A nanobody against an Hpt domain-containing protein from Fluviispira

Target sequence: MGKKNSLVLDKDFEEIIPEFLIKRKSDIAMIRKALEEQNFSLIESLGHKLKGTCGSYGFKELSVLGKKIEDAAKIKKEPNILKSIEKIENYIANVDIKFE

Starting nanobody: EVQLQASGGGLVQAGGSLRLSCAASRSISRKNVRGWYRQAPGKQRELVASILGGTTLNYPDSVKGRFAISRDNAENTVYLQMNSLKPEDTAVYYCNTLDRDDESFWGQGTQVTVSS

Folding the sequences together gives this model.
């Protein structure tokens, strides 16, 4: 599989990426709650932030999914938001990180 | 409060090189992600490089192999070495840092213009 899901970090940083992923699970919970409330403006903002933060950490696929959430929220396409949320959840559950 | 200042931009011919610097007003922890972004006119800001400690985290395919991010030992300054520049690299370049809550802090941009 490509290196997008695989990251090799110095062992001194071995808690940073797991903590980052836990925070992204919290972001998804916030997006799900905002969707229940039909707060598409908040979803757009959260998607934008998710795009930027995941990109900076090198999680390109998560960054793309954040952009998809942002764009779907702009046009209030709830099924597209849900589809991207589910992909993020699956990604986080299956990501493999190596430390050396 | 940390302040970031990007510098080193300018006008360069295609195929040339530039080195950008992002100075921080104080040392920033190696556990904070540092990055470079760019924004061309009419386009969205995009990541061009990021680093955590001494480990490069991301280069998009558009710059991979041509750009290199690094940081100094004092952890005050992050660099972007840009080689084999193309007109498509013309943009304002910004540096950032993520805090402990992964909130972005941005410096002022520096203009890079690559002529054909």

Residues are numbered sequentially along each chain, not by an antibody scheme. All structures and binding changes here are computed, not measured.

The starting binder centres on target Ser56 and Tyr57. Its Tyr37 and Ser50 hydrogen-bond to the serine, while Val33, Leu57 and Leu98 pack against the tyrosine. CDR1 covers target Phe13 and Ile16, CDR2 reaches target Leu9 and Lys60, and CDR3 forms salt bridges with target Lys23, Arg24 and Lys49.

1. Problem: Would Gly54→Arg with Thr55→Arg, in CDR2, make predicted binding worse or better? Solution: Better. Gly54 had no steady contact, and Thr55 only packed on target Leu9. Both arginines form salt bridges with target Asp10, and Arg55 also packs on target Val8 and Leu9 and hydrogen-bonds to the Val8 backbone. Positive charge plausibly suits this acidic spot. Both edits carry forward.

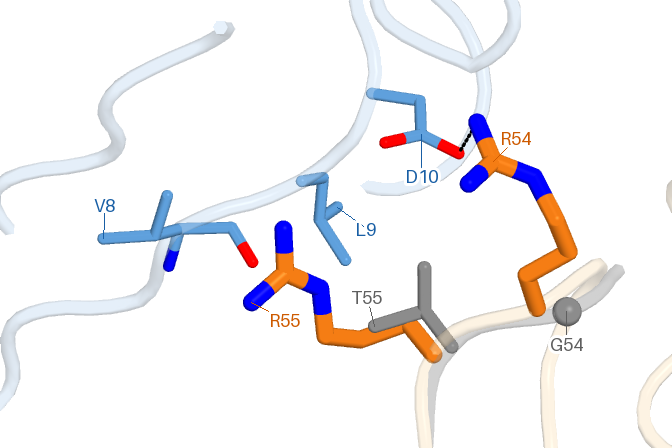
Gly54→Arg and Thr55→Arg by target Val8, Leu9 and Asp10, with old side chains gray, new ones orange and target residues blue. Each close-up shows one of several predicted models, with close polar atoms joined by dashes; the text follows the consensus of the predictions, so the two can differ.

2. Problem: Is Arg55→Ile with CDR3's Ser104→Asp a predicted improvement over the best design so far? Solution: No, a step backward. Isoleucine packs on target Leu9 and Asp10 but gives up arginine's salt bridge and hydrogen bond. Position 104 makes no steady contact either way, so those lost polar links are the likelier cause.

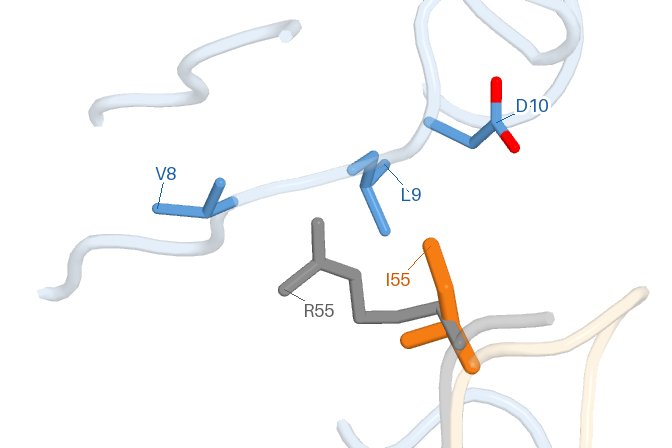
Arg55→Ile beside target Val8, Leu9 and Asp10.

3. Problem: Is the CDR1 variant Asn32→Asp expected to bind more tightly than the best design so far? Solution: Yes, more tightly. Neither residue steadily touches the target, and binder Arg30 leaves target Phe13 while Arg55 loses its salt bridge. The contacts do not explain the gain. Asp32 carries forward.

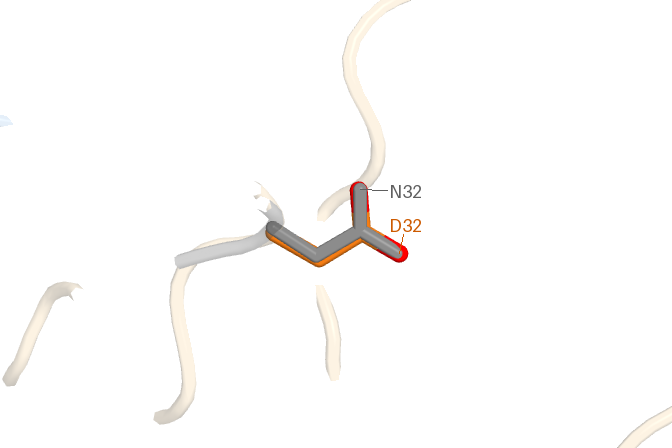
Asn32→Asp, with no target residue near enough to draw.

4. Problem: Would Leu57→Ile with Asn58→Val, in CDR2, worsen or improve modelled binding? Solution: Improve it. Position 57 lets go of target Tyr57. Position 58 keeps its packing on target Gly58 but loses target Lys60 and a hydrogen bond to the target's Gly55 backbone. Meanwhile binder Leu52 gains target Tyr57, Val33 gains target Phe13, and Arg54 makes a backbone hydrogen bond to target Asp10. The loop may be settling into a better fit. Both edits carry forward.

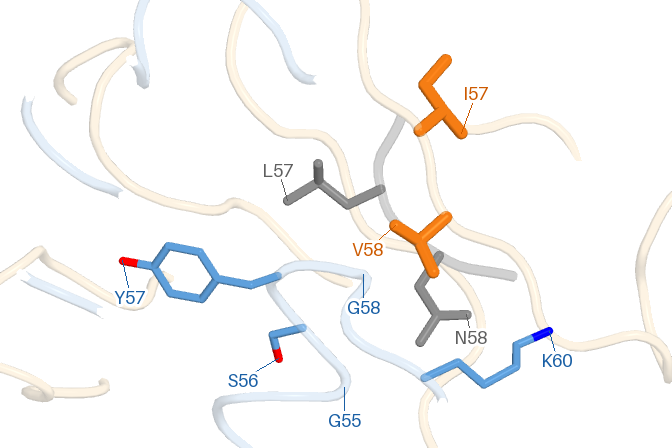
Leu57→Ile and Asn58→Val near target Gly55, Tyr57, Gly58 and Lys60.

5. Problem: Does Thr56→Tyr in CDR2 with Arg100→Met in CDR3 improve on the best design so far? Solution: No, it is a large predicted step backward. Methionine keeps the packing on target Ile16 but cannot make arginine's salt bridges to target Glu15 and Glu19. Tyr56 reaches target Leu9 and Tyr57, but the hydrogen bonds from binder positions 54 to 56 to target Asp10 disappear. Either loss could matter.

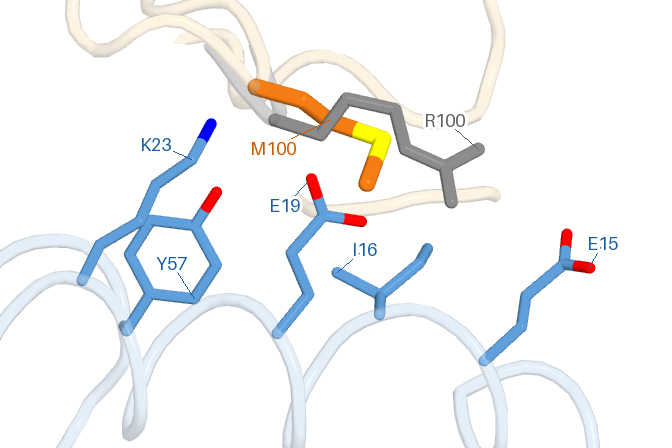
Arg100→Met with target Glu15, Ile16, Glu19 and Lys23.

6. Problem: Is Lys31→Phe, in CDR1, predicted to bind more tightly? Solution: No, less tightly. The ring keeps lysine's packing on target Ile16 and adds target Asp12, but the salt bridge to target Glu15 goes, as does Arg100's. This acidic patch seems to prefer a positive partner.

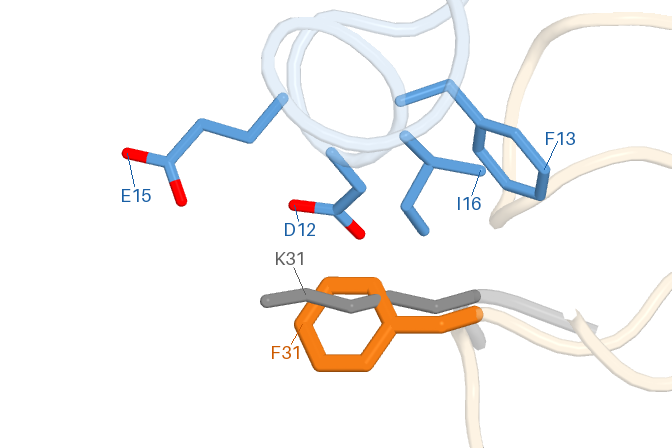
Lys31→Phe among target Asp12, Phe13, Glu15 and Ile16.

7. Problem: Would Ser50→Ala with Val58→Ile, in CDR2, make computed binding worse or better? Solution: Worse. Ile58 packs on target Gly58 just as valine did. Alanine, lacking a hydroxyl, loses the hydrogen bond to the target's Ser56 backbone and only grazes that residue, which makes it the likelier cause.

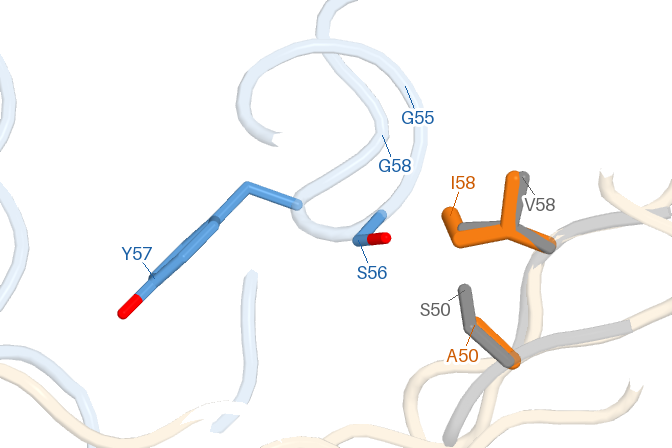
Ser50→Ala and Val58→Ile by target Ser56 and Gly58.

8. Problem: Is Asp32→Gly with CDR2's Gly53→Tyr a predicted improvement? Solution: No, a large step backward. Both original residues only brushed the target, and Gly32 has no steady contact. Tyr53 packs on target Asp12, Phe13 and Ile16, but Val33 loses target Phe13, and Arg54 and Arg55 lose their backbone bonds to target Asp10. The ring may displace its neighbours, though the new glycine could also loosen CDR1.

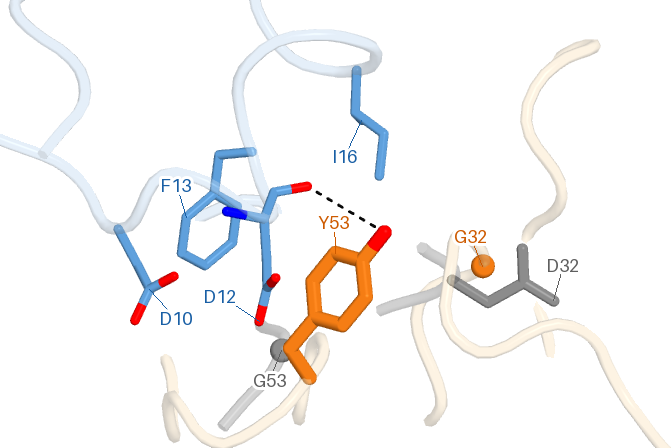
Asp32→Gly and Gly53→Tyr near target Asp10, Asp12, Phe13 and Ile16.

9. Problem: Does Leu52→Asn, in CDR2, bind more tightly in the prediction? Solution: No, less tightly. Leucine packed on both target Phe13 and Tyr57. Asparagine keeps Phe13 but trades the Tyr57 packing for hydrogen bonds to the backbone of target Ser56 and Tyr57. A nonpolar side chain appears to suit these two rings better.

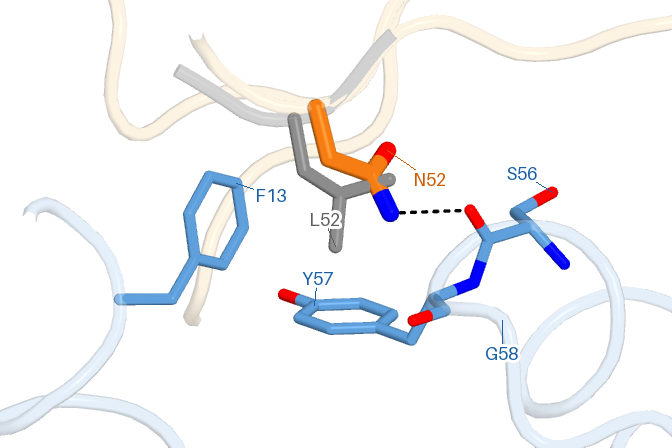
Leu52→Asn beside target Phe13, Ser56 and Tyr57.

10. Problem: Would Arg100→Lys with Asp102→Trp, in CDR3, make predicted binding worse or better? Solution: Much worse. Lysine keeps the charge but none of arginine's steady contacts. Tryptophan packs broadly, including on target Phe20, Thr53 and Tyr57, but gives up aspartate's salt bridges to target Arg24 and Lys49. The added packing apparently cannot replace both sets of charge pairs.

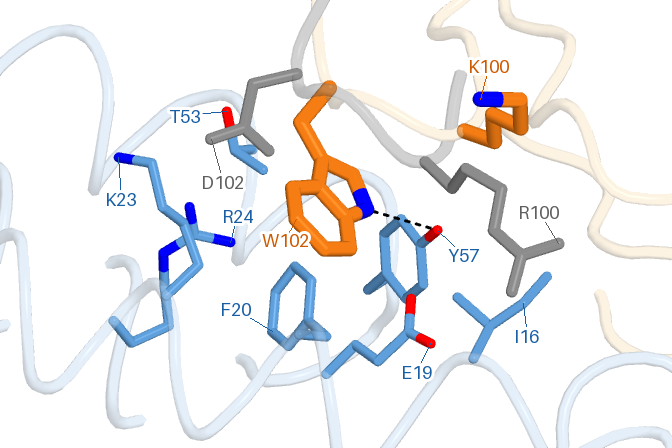
Arg100→Lys and Asp102→Trp near target Glu19, Phe20, Arg24 and Tyr57.

11. Problem: Is Ser50→Gly with Arg100→Pro an improvement over the best design so far? Solution: No, a large predicted step backward. The variant cannot be placed reliably on the target, so its contacts are unknown. Removing both the hydroxyl that bonds to target Ser56 and the charge that pairs with target Glu15 and Glu19 may cost two anchors at once.

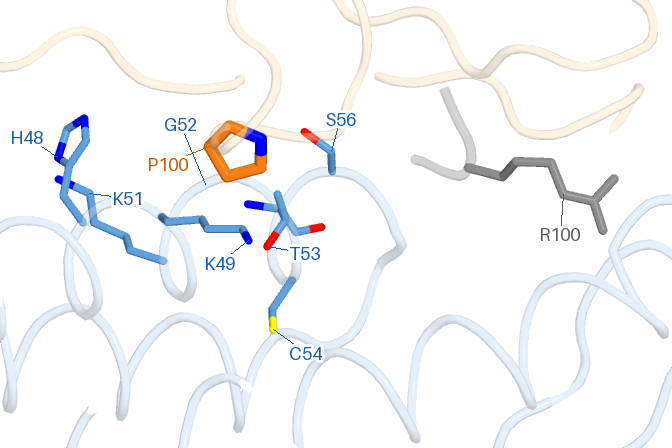
Arg100→Pro, with the variant laid onto the earlier design's pose, near target His48, Lys49, Thr53 and Ser56.

12. Problem: Is Tyr59→Ala, in CDR2, expected to bind more tightly? Solution: No, less tightly. Tyrosine only skimmed target Lys60, and alanine has no steady contact. Yet Lys31 loses target Glu15 and Val33 loses target Phe13, so the ring may help indirectly by supporting the binder's shape.

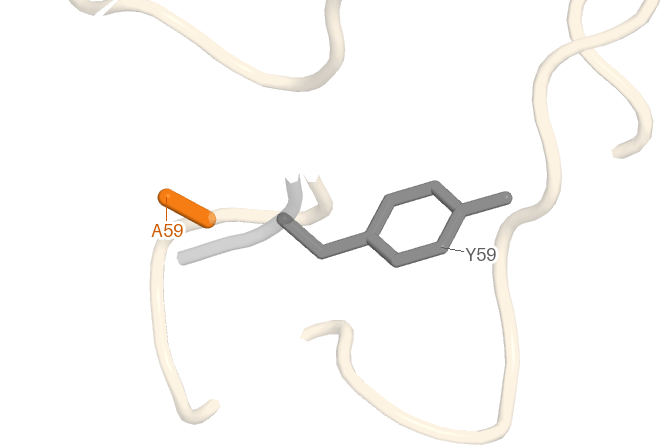
Tyr59→Ala, with the old binder laid onto the new pose and no target residue near enough to draw.

13. Problem: Would Arg55→Ile with Asp102→Glu worsen or improve modelled binding? Solution: Worsen it. Glutamate keeps the salt bridges to target Arg24 and Lys49 and is no longer close to the like-charged target Asp27. Ile55 trades a backbone hydrogen bond to target Asp10 for packing on Leu9 and Asp10. Suspicion falls on isoleucine, shared with candidate 2, though it is isolated in neither.

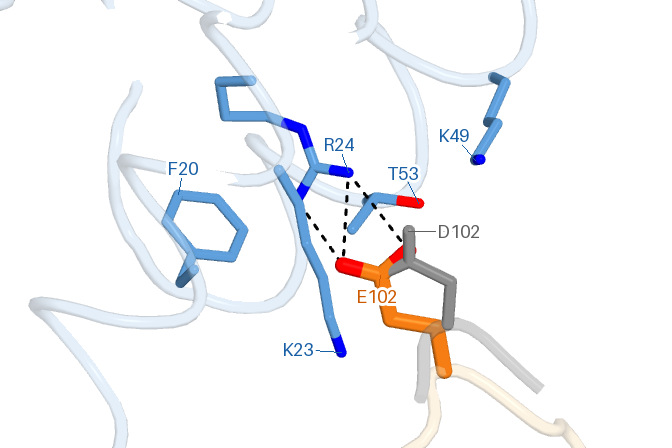
Asp102→Glu with target Arg24, Lys49 and Thr53.

14. Problem: Is Asp32→Leu with CDR3's Leu98→Asn a predicted improvement? Solution: No, a large step backward. Position 32 still just brushes target Phe13. Leu98 packed on target Thr53 and Tyr57, whereas the polar asparagine hardly reaches the surface. Tyr37's hydrogen bond and Arg100's salt bridges also go. Lost central packing is a plausible cause, though losing Asp32 may contribute.

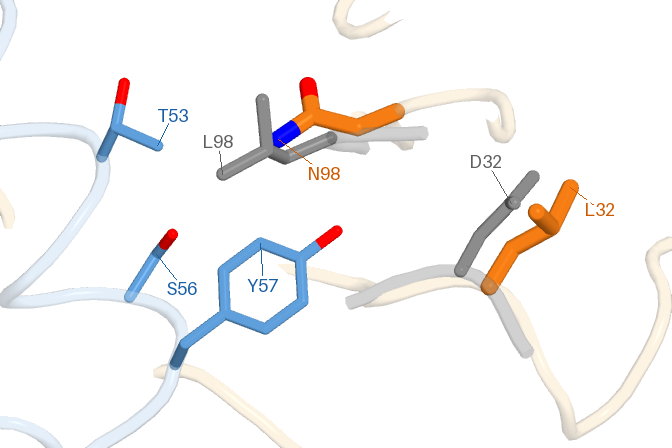
Asp32→Leu and Leu98→Asn, with target Thr53, Ser56 and Tyr57.

15. Problem: Is Val33→Tyr in CDR1 with Arg55→Lys predicted to bind more tightly? Solution: No, far less tightly, and no dependable pose emerges. Valine fitted against target Phe13, Ser56 and Tyr57, while Arg55 made a backbone bond to target Asp10. Crowding by tyrosine seems likelier than harm from lysine, but that remains a guess.

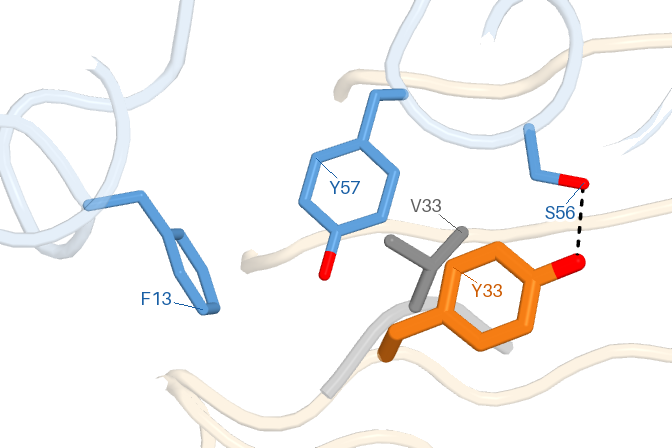
Val33→Tyr by target Phe13, Ser56 and Tyr57.

16. Problem: Would Ser50→Ile make computed binding worse or better? Solution: Much worse. Isoleucine packs on target Ser56 and Tyr57 but cannot make serine's hydrogen bond, and Val33 and Val58 lose packing contacts. Together with the alanine and glycine candidates, this suggests the site needs a small side chain with a hydroxyl.

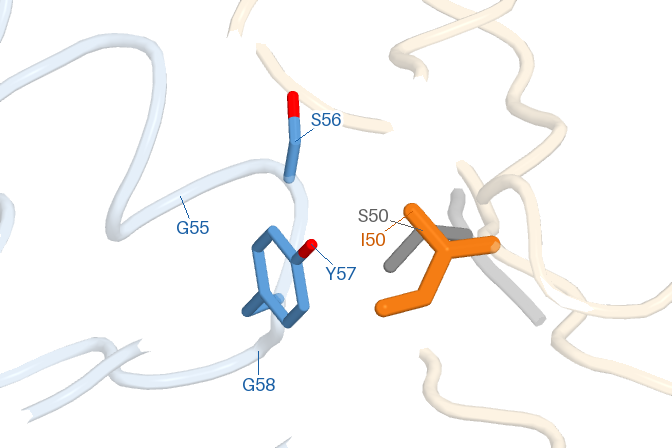
Ser50→Ile against target Gly55, Ser56, Tyr57 and Gly58.

17. Problem: Is Leu52→Trp an improvement over the best design so far? Solution: No, a large predicted step backward. Tryptophan keeps target Phe13 and Tyr57 and adds target Ile17, but Val33 loses target Phe13 and Arg100 loses target Glu15 and Ile16. Given the asparagine result, this site seems to need moderate size as well as nonpolar character.

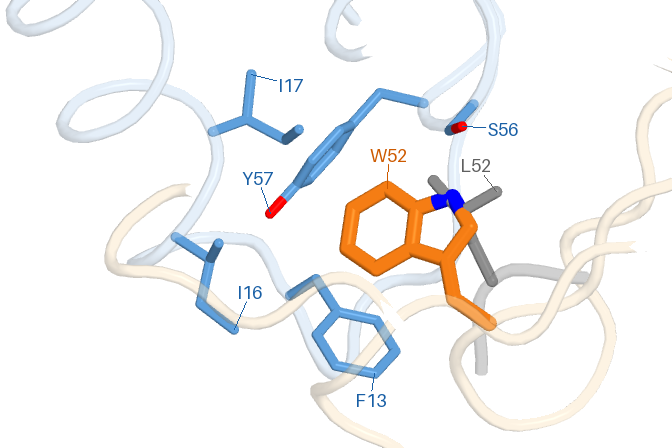
Leu52→Trp among target Phe13, Ile16, Ile17 and Tyr57.

The best design overall is candidate 4, carrying Asn32→Asp, Gly54→Arg, Thr55→Arg, Leu57→Ile and Asn58→Val. It is predicted to bind far better than the start, with a confidently modelled interface.

Final nanobody: EVQLQASGGGLVQAGGSLRLSCAASRSISRKDVRGWYRQAPGKQRELVASILGRRTIVYPDSVKGRFAISRDNAENTVYLQMNSLKPEDTAVYYCNTLDRDDESFWGQGTQVTVSS

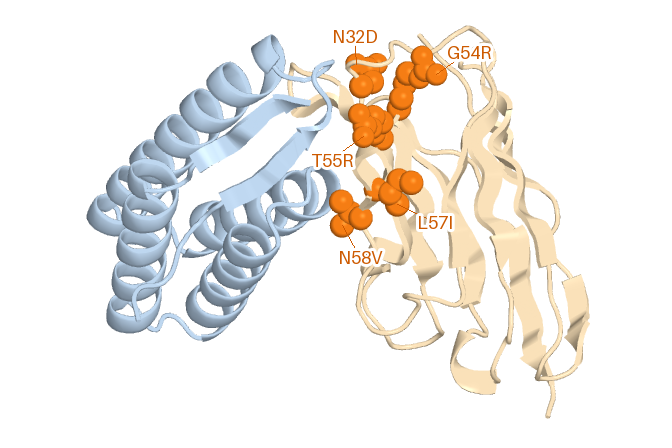
The final complex, with the target pale blue, the binder pale orange and side chains that differ from the start as orange spheres.

What does this target want? The predictions favor a centre of modest nonpolar side chains: binder Val33 and Leu52 against target Phe13 and Tyr57, and Leu98 against target Thr53 and Tyr57. Beside them, binder Ser50 and Tyr37 supply hydrogen bonds to target Ser56.

Around that centre they favor matched charges: binder Lys31 and Arg100 for the target's Glu15 and Glu19 patch, and an acidic residue at binder position 102 for target Arg24 and Lys49. Binder Arg54, Arg55 and Thr56 hold target Asp10, in the final pose through hydrogen bonds involving backbone. Binder Asp32 and Tyr59 are worth keeping despite little direct contact.

The predictions argue against bulk at binder positions 50 and 52, and probably 33 and 53, against polar replacements for the central leucines, and against trading salt bridges for extra packing.